# Nanobody substitutions against chorismate mutase

Target, chorismate mutase from Spirochaetota: MMVYAVRGAIQIGSNTREAVTDSATELIKRILKINHLTENSIISIVFSVTKDITAYNPAAAIRLNGFDKVPLFCVQEAYMEAQMPLIIRVLITYNSKENINPVPVYLNGAEKLRPDLFR

Starting nanobody, numbered sequentially along the chain: QVQLQESGGGLVQAGGSLRLSCAVSGSTSIFALMGWYRQAPGKQREFVASITDDGSTFYRDSVKGRFTISRDNAKNTVYLQMNSLKPEDTAVYYCNANEGADPNDGGADLYWGQGTQVTVSS

In silico complex, binder last:
Amino acid sequence: MMVYAVRGAIQIGSNTREAVTDSATELIKRILKINHLTENSIISIVFSVTKDITAYNPAAAIRLNGFDKVPLFCVQEAYMEAQMPLIIRVLITYNSKENINPVPVYLNGAEKLRPDLFR
Amino acid sequence: QVQLQESGGGLVQAGGSLRLSCAVSGSTSIFALMGWYRQAPGKQREFVASITDDGSTFYRDSVKGRFTISRDNAKNTVYLQMNSLKPEDTAVYYCNANEGADPNDGGADLYWGQGTQVTVSS
Repeated sequence: MMVYAVRGAIQIGSNTREAVTDSATELIKRILKINHLTENSIISIVFSVTKDITAYNPAAAIRLNGFDKVPLFCVQEAYMEAQMPLIIRVLITYNSKENINPVPVYLNGAEKLRPDLFR
Repeated sequence: QVQLQESGGGLVQAGGSLRLSCAVSGSTSIFALMGWYRQAPGKQREFVASITDDGSTFYRDSVKGRFTISRDNAKNTVYLQMNSLKPEDTAVYYCNANEGADPNDGGADLYWGQGTQVTVSS
């Protein structure tokens, strides 16, 4: 049994509770599907938000979608000039018996955070 | 060498308009994100507006509806149309561009212009 970590990010369309909820839920579900993860394997989920996201907490949003037993945490990421606005980032730490490299997930414009990964 | 050169600043009365330009030289790359920041004396430099290479725009709340950011990828130039100017808009306006990964993903290729003064008199 080994410990792995996988990253993801999504750009939301506006600073609203609905946009945060829909986007955080889509991001988590996509990461789990692509990496073949179940909730039982998850150690923790840590979100970050850019400072322009204030309407809702993505950790609260996904708790209502079946993640009520997983440790959830959300931080405001450091403000950096020239950063992309309206970004939710996530780090999922998990256990696996399989030695498979994690597949990061970048959605809805967040691909532009990593041009090295998305030629 | 990549260089960003701002132009279009000046002195204008409250309620007036100015159009800033920022031309990129030394690269043919279309940058994923370009933007405008401003700094008034004694204050931190603050975000004004940004635009992605595919045209999505983002604004500081206090300038929404008054300022419009646009870009011309063929000319490798970004613009800021500033309408209904107020004395509190007085600042040095800086253009920036990010070529590499986002700063919060470890990116290092962040370029700044030298700035252009905007002064709004009451």

None of these binders has been made or assayed, so all structures and binding effects are predictions.

## 1. D109P and L110P

Both substitutions lie in the binder's CDR3, where D109 has no lasting target contact and L110 rests against target A82. Predicted affinity increases, and this mutant becomes the working design.

P109 also lacks a stable partner, while P110 stays against A82. Binder Y37 and N96 gain packing there, and binder N98 hydrogen-bonds to the A82 backbone, although D102 and P103 in the loop lose some contacts. The prolines may stiffen CDR3 in a useful shape, but this mutant cannot separate their effects.

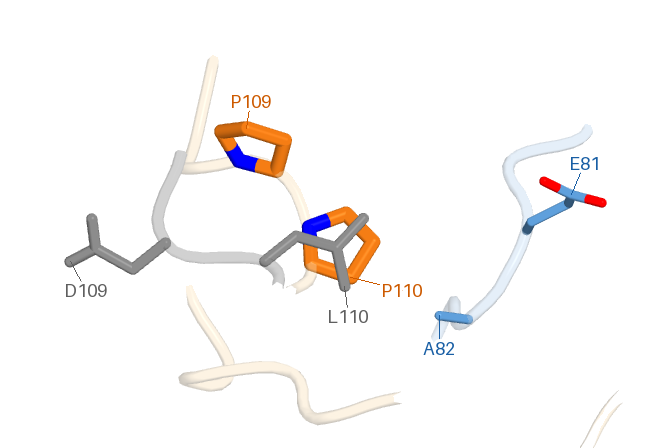
D109P and L110P, with old side chains in gray, new ones in orange, and target E81 and A82 in blue. Here and below, any dashes link polar atoms that lie close in one sampled model; the discussion ignores those that don't recur across predictions.

## 2. P103G

In the working design, P103 of CDR3 only grazes target R89. Predicted affinity is essentially unchanged, and proline stays.

Glycine makes no persistent contact. Binder N104 gains contacts with target R7 and R89, while binder D102 loses its backbone hydrogen bond to target L113, so gains and losses may cancel.

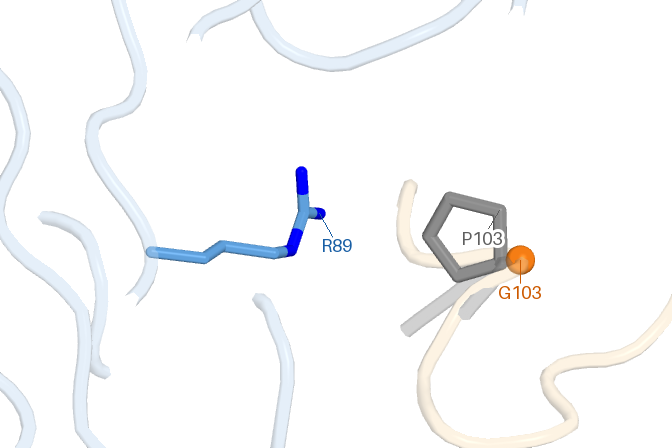
P103G beside target R89.

## 3. L33F

L33 in CDR1 lies against target M84 and P85. The substitution is computed to be unfavorable.

Phenylalanine keeps M84 and trades P85 for target A82 and Q83, while the backbone bond between binder D102 and target L113 disappears. The larger ring may disturb the seating of CDR3.

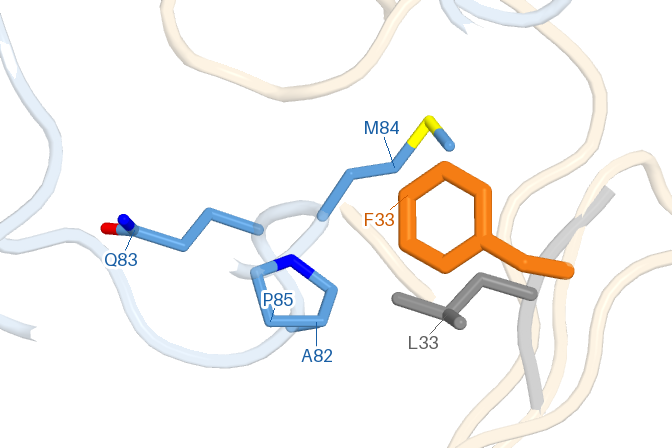
L33F with target A82, Q83, M84 and P85.

## 4. A32D

A32 in CDR1 makes only glancing contact with target M84 and K112. With aspartate, predicted affinity is higher, and D32 joins the two prolines in the working design.

The carboxylate forms a salt bridge with target R119, which probably explains the gain. Binder F58 also reaches target Q11, while binder L33 loses target P85, and binder D102 comes close to the like charge of target E77.

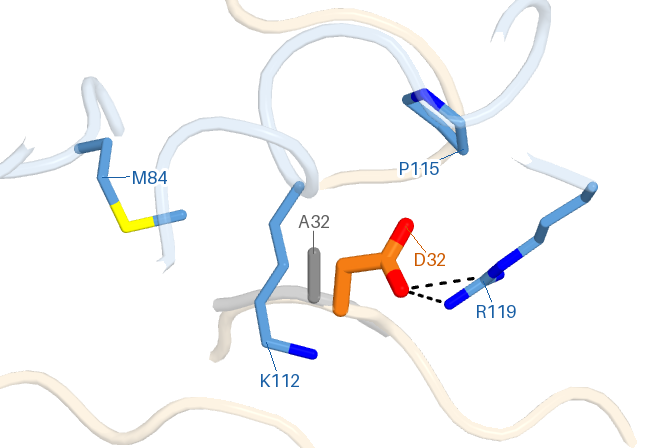
A32D with target M84, K112, P115 and R119.

## 5. D32S and D105N

Binder D32 pairs with target R119, while D105 in CDR3 forms salt bridges with target R7 and R89 and leans on R114. Predicted affinity decreases sharply.

S32 merely brushes target K112, and N105 keeps only a hydrogen bond to R7. Losing charge pairing with these arginines is the likely cause, though the share of each substitution is unknown.

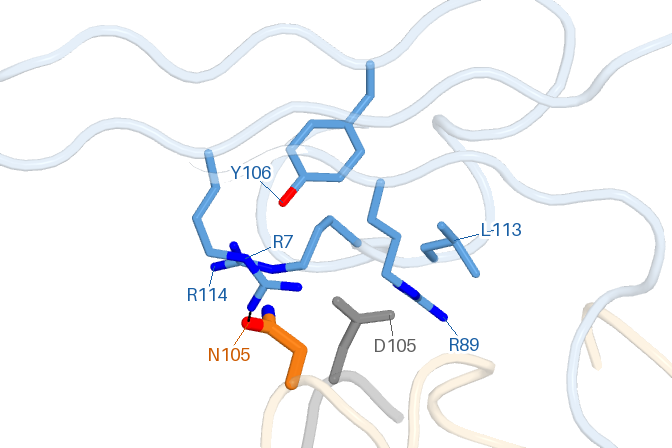
D105N among target R7, R89, Y106, L113 and R114.

## 6. F58W and D105M

F58 in CDR2 covers target Q11, P85 and L86, and binder D105 bridges target R7 and R89. The pair is computed to be strongly unfavorable.

The mutant cannot be placed reliably on the target, so there are no contacts to interpret. Methionine cannot form salt bridges and tryptophan adds bulk; either could contribute.

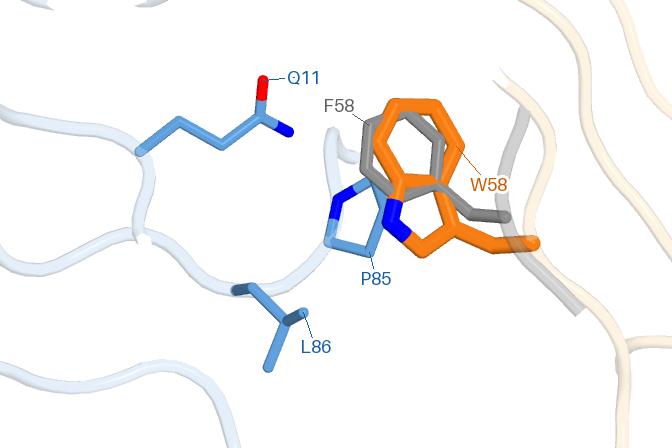
F58W with target Q11, P85 and L86.

## 7. D32Q and P110F

This mutant replaces binder D32, the partner of target R119, and binder P110, which sits on target A82. Predicted affinity is much lower.

Q32 rests on target K112 without a salt bridge. F110 still touches A82, but binder Y37 no longer packs there. Both the missing charge and a looser CDR3 could be responsible.

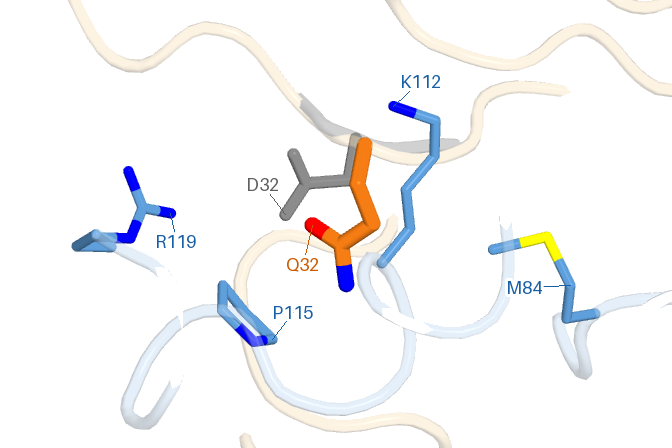
D32Q with target M84, K112, P115 and R119.

## 8. L33Y

Binder L33 now contacts only target M84. Tyrosine lowers predicted affinity.

Its ring meets target Q83, M84 and P85, and it hydrogen-bonds to the Q83 backbone. These added contacts do not explain the decrease, although the phenylalanine mutant also suggests that aromatic rings fit less well here.

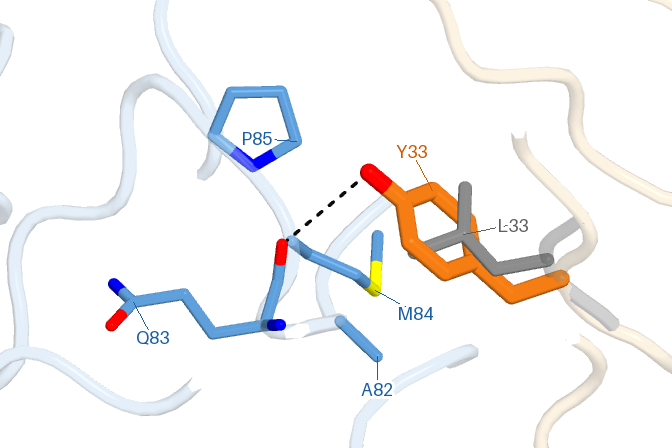
L33Y beside target A82, Q83, M84 and P85.

## 9. F58T

The ring of binder F58 spans target Q11, P85 and L86. Threonine brings a large decrease in predicted affinity.

The short side chain reaches only P85. It probably leaves uncovered much of the surface that the flat, nonpolar ring buries.

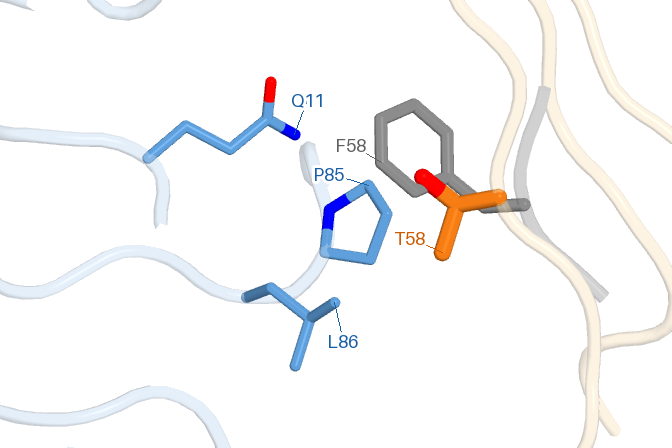
F58T with target Q11, P85 and L86.

## 10. L33K and S50V

Binder L33 touches target M84, and S50 in CDR2 skims target P85. Together the substitutions are computed to be unfavorable.

K33 keeps M84 and hydrogen-bonds to the backbone of target A82, while binder N98 loses its own bond to that backbone. V50 remains peripheral. A charge beside methionine may be costly, but neither substitution is isolated.

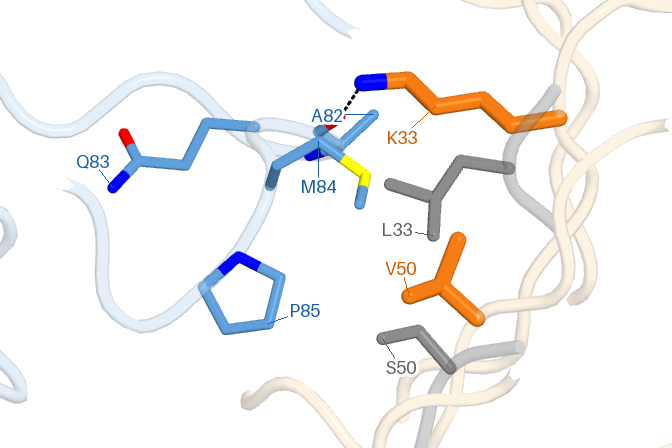
L33K and S50V near target A82, Q83, M84 and P85.

## 11. F58Y

A hydroxyl is added to binder F58, which lies across target Q11, P85 and L86. Predicted affinity decreases.

Tyrosine hydrogen-bonds to Q11 and still packs against Q11 and P85, but loses L86. Threonine also loses L86, suggesting that this nonpolar contact is worth more than the new bond.

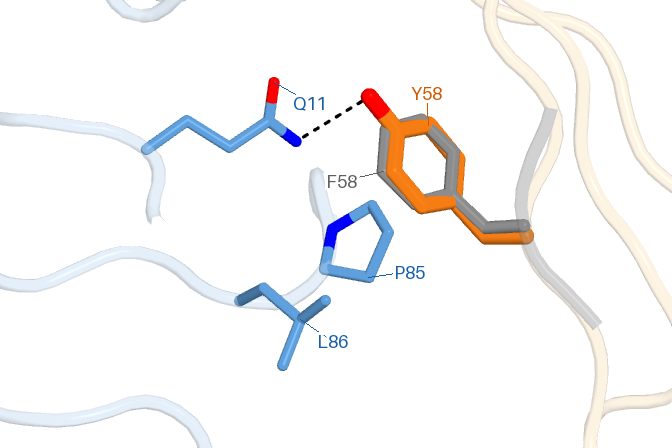
F58Y with target Q11, P85 and L86.

## 12. P110L

Binder P110, in contact with target A82, reverts to the starting leucine. Predicted affinity drops steeply.

Leucine touches target E81 and A82, yet binder Y37 loses its A82 packing and binder N98 its bond to the A82 backbone. Both contacts first appear in mutant 1, so P110 probably helps by organizing nearby residues. The separate value of P109 remains unknown.

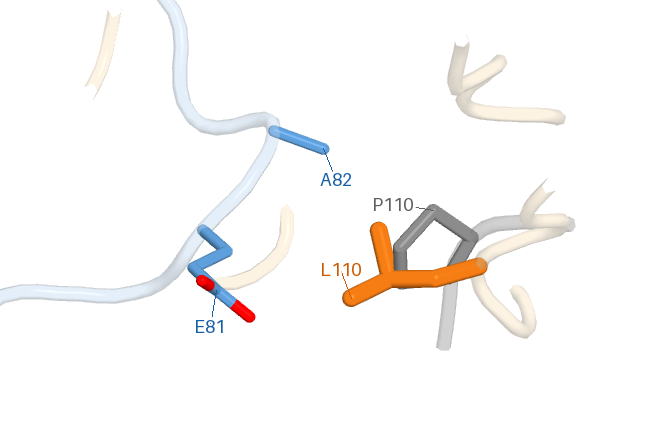
P110L beside target E81 and A82.

## 13. A101W and D105L

In CDR3, A101 lightly touches target L113, R114 and P115, and D105 pairs with target R7 and R89. This mutant is computed to be highly unfavorable.

W101 only grazes L113, and L105 has no stable partner. Binder D102 also loses its bonds to the backbones of target M84 and L113. Lost charge, added bulk or both may unseat the loop.

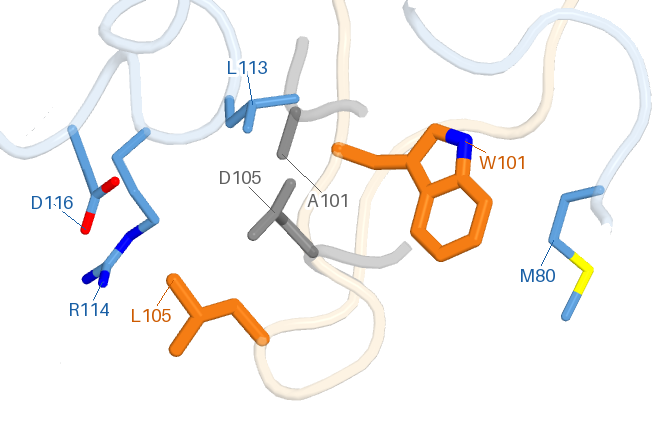
A101W and D105L, with the old binder overlaid on the new pose, near target M80, L113, R114 and D116.

## 14. L33V

Valine replaces binder L33, which rests on target M84. Predicted affinity is far lower.

V33 still contacts M84, so the contacts offer no clear explanation. A shorter, beta-branched side chain may fill the space less well.

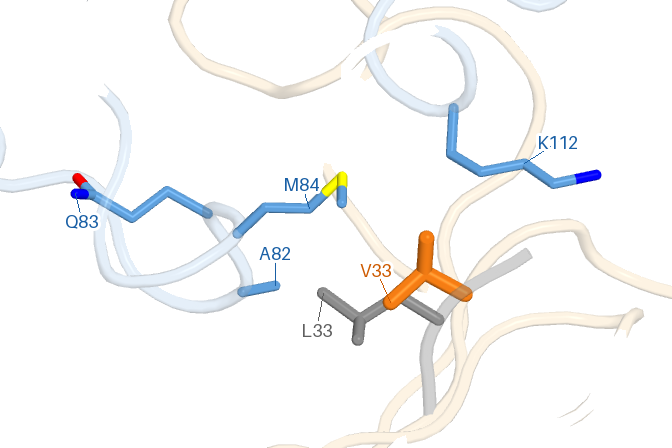
L33V with target A82, Q83, M84 and K112.

## 15. P103Q and D105T

Binder P103 now nestles against target M80, A82 and Q83, while binder D105 engages target R7, R89 and R114. The decrease in predicted affinity is large.

Q103 retains only M80, and T105 scarcely reaches R7 and R89. Binder D102 again loses its bonds to target M84 and L113. The pattern fits an anchoring role for D105, although it is never replaced alone.

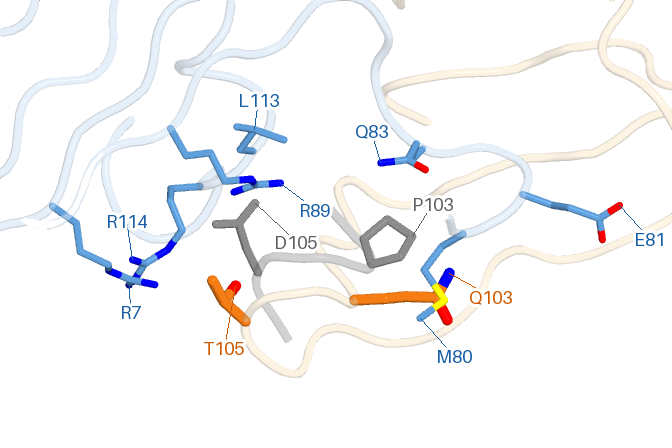
P103Q and D105T among target residues including R7, M80, Q83, R89 and R114.

## 16. N96T and G100H

In CDR3, N96 has marginal contact with target A82, as G100 does with target K112 and P115. The combination is computed to be very unfavorable.

No dependable bound arrangement emerges, leaving the cause uncertain. The loop may need the small size or backbone freedom of glycine, but N96T could also matter.

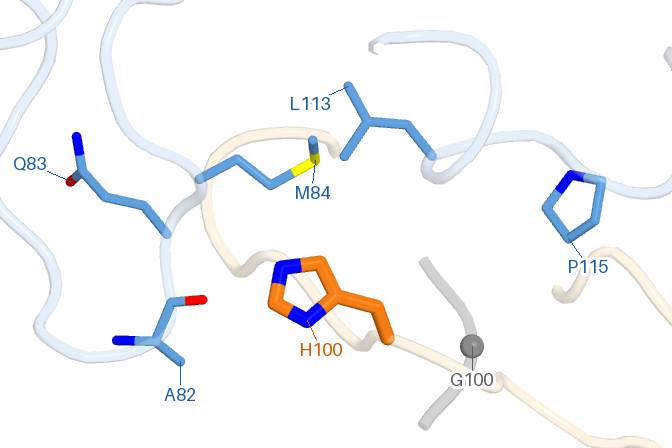
G100H with target A82, Q83, M84, L113 and P115.

## The final design

The best design is mutant 4, carrying A32D, D109P and L110P, with much higher predicted affinity than the starting nanobody and a confidently modelled interface.

Final sequence: QVQLQESGGGLVQAGGSLRLSCAVSGSTSIFDLMGWYRQAPGKQREFVASITDDGSTFYRDSVKGRFTISRDNAKNTVYLQMNSLKPEDTAVYYCNANEGADPNDGGAPPYWGQGTQVTVSS

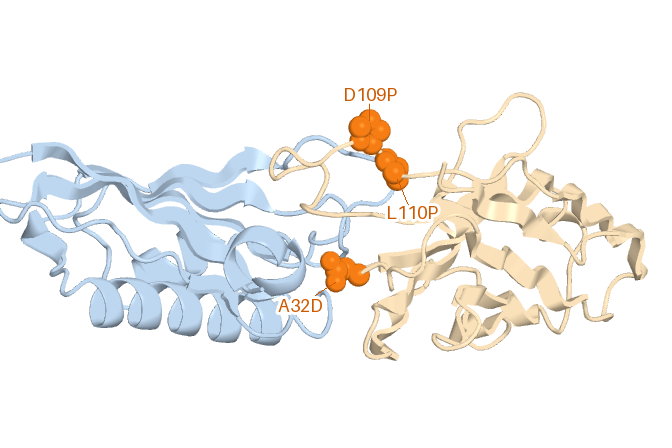
The final complex, with the target in pale blue, the binder in pale orange, and side chains changed from the start as orange spheres.

The predictions favor acidic binder residues facing the target's basic ones: D32 for R119, D53 and D54 for K112, D102 for R89, and D105 for R7 and R89. Conversely, binder R45 pairs with target E81.

They also favor a close fit along the target's M80 to L86 loop. On the binder, this means leucine at 33 against M84, phenylalanine at 58 over P85 and L86, and proline at 110 beside A82, supported by binder Y37, N98, P103 and W112.

The predictions argue against aromatic rings or valine at binder position 33, threonine or tyrosine at 58, and replacing P110. Neutralizing D32 or D105 and enlarging G100 or A101 also look costly, though that evidence comes from paired substitutions. Extra contacts alone do not ensure higher predicted affinity.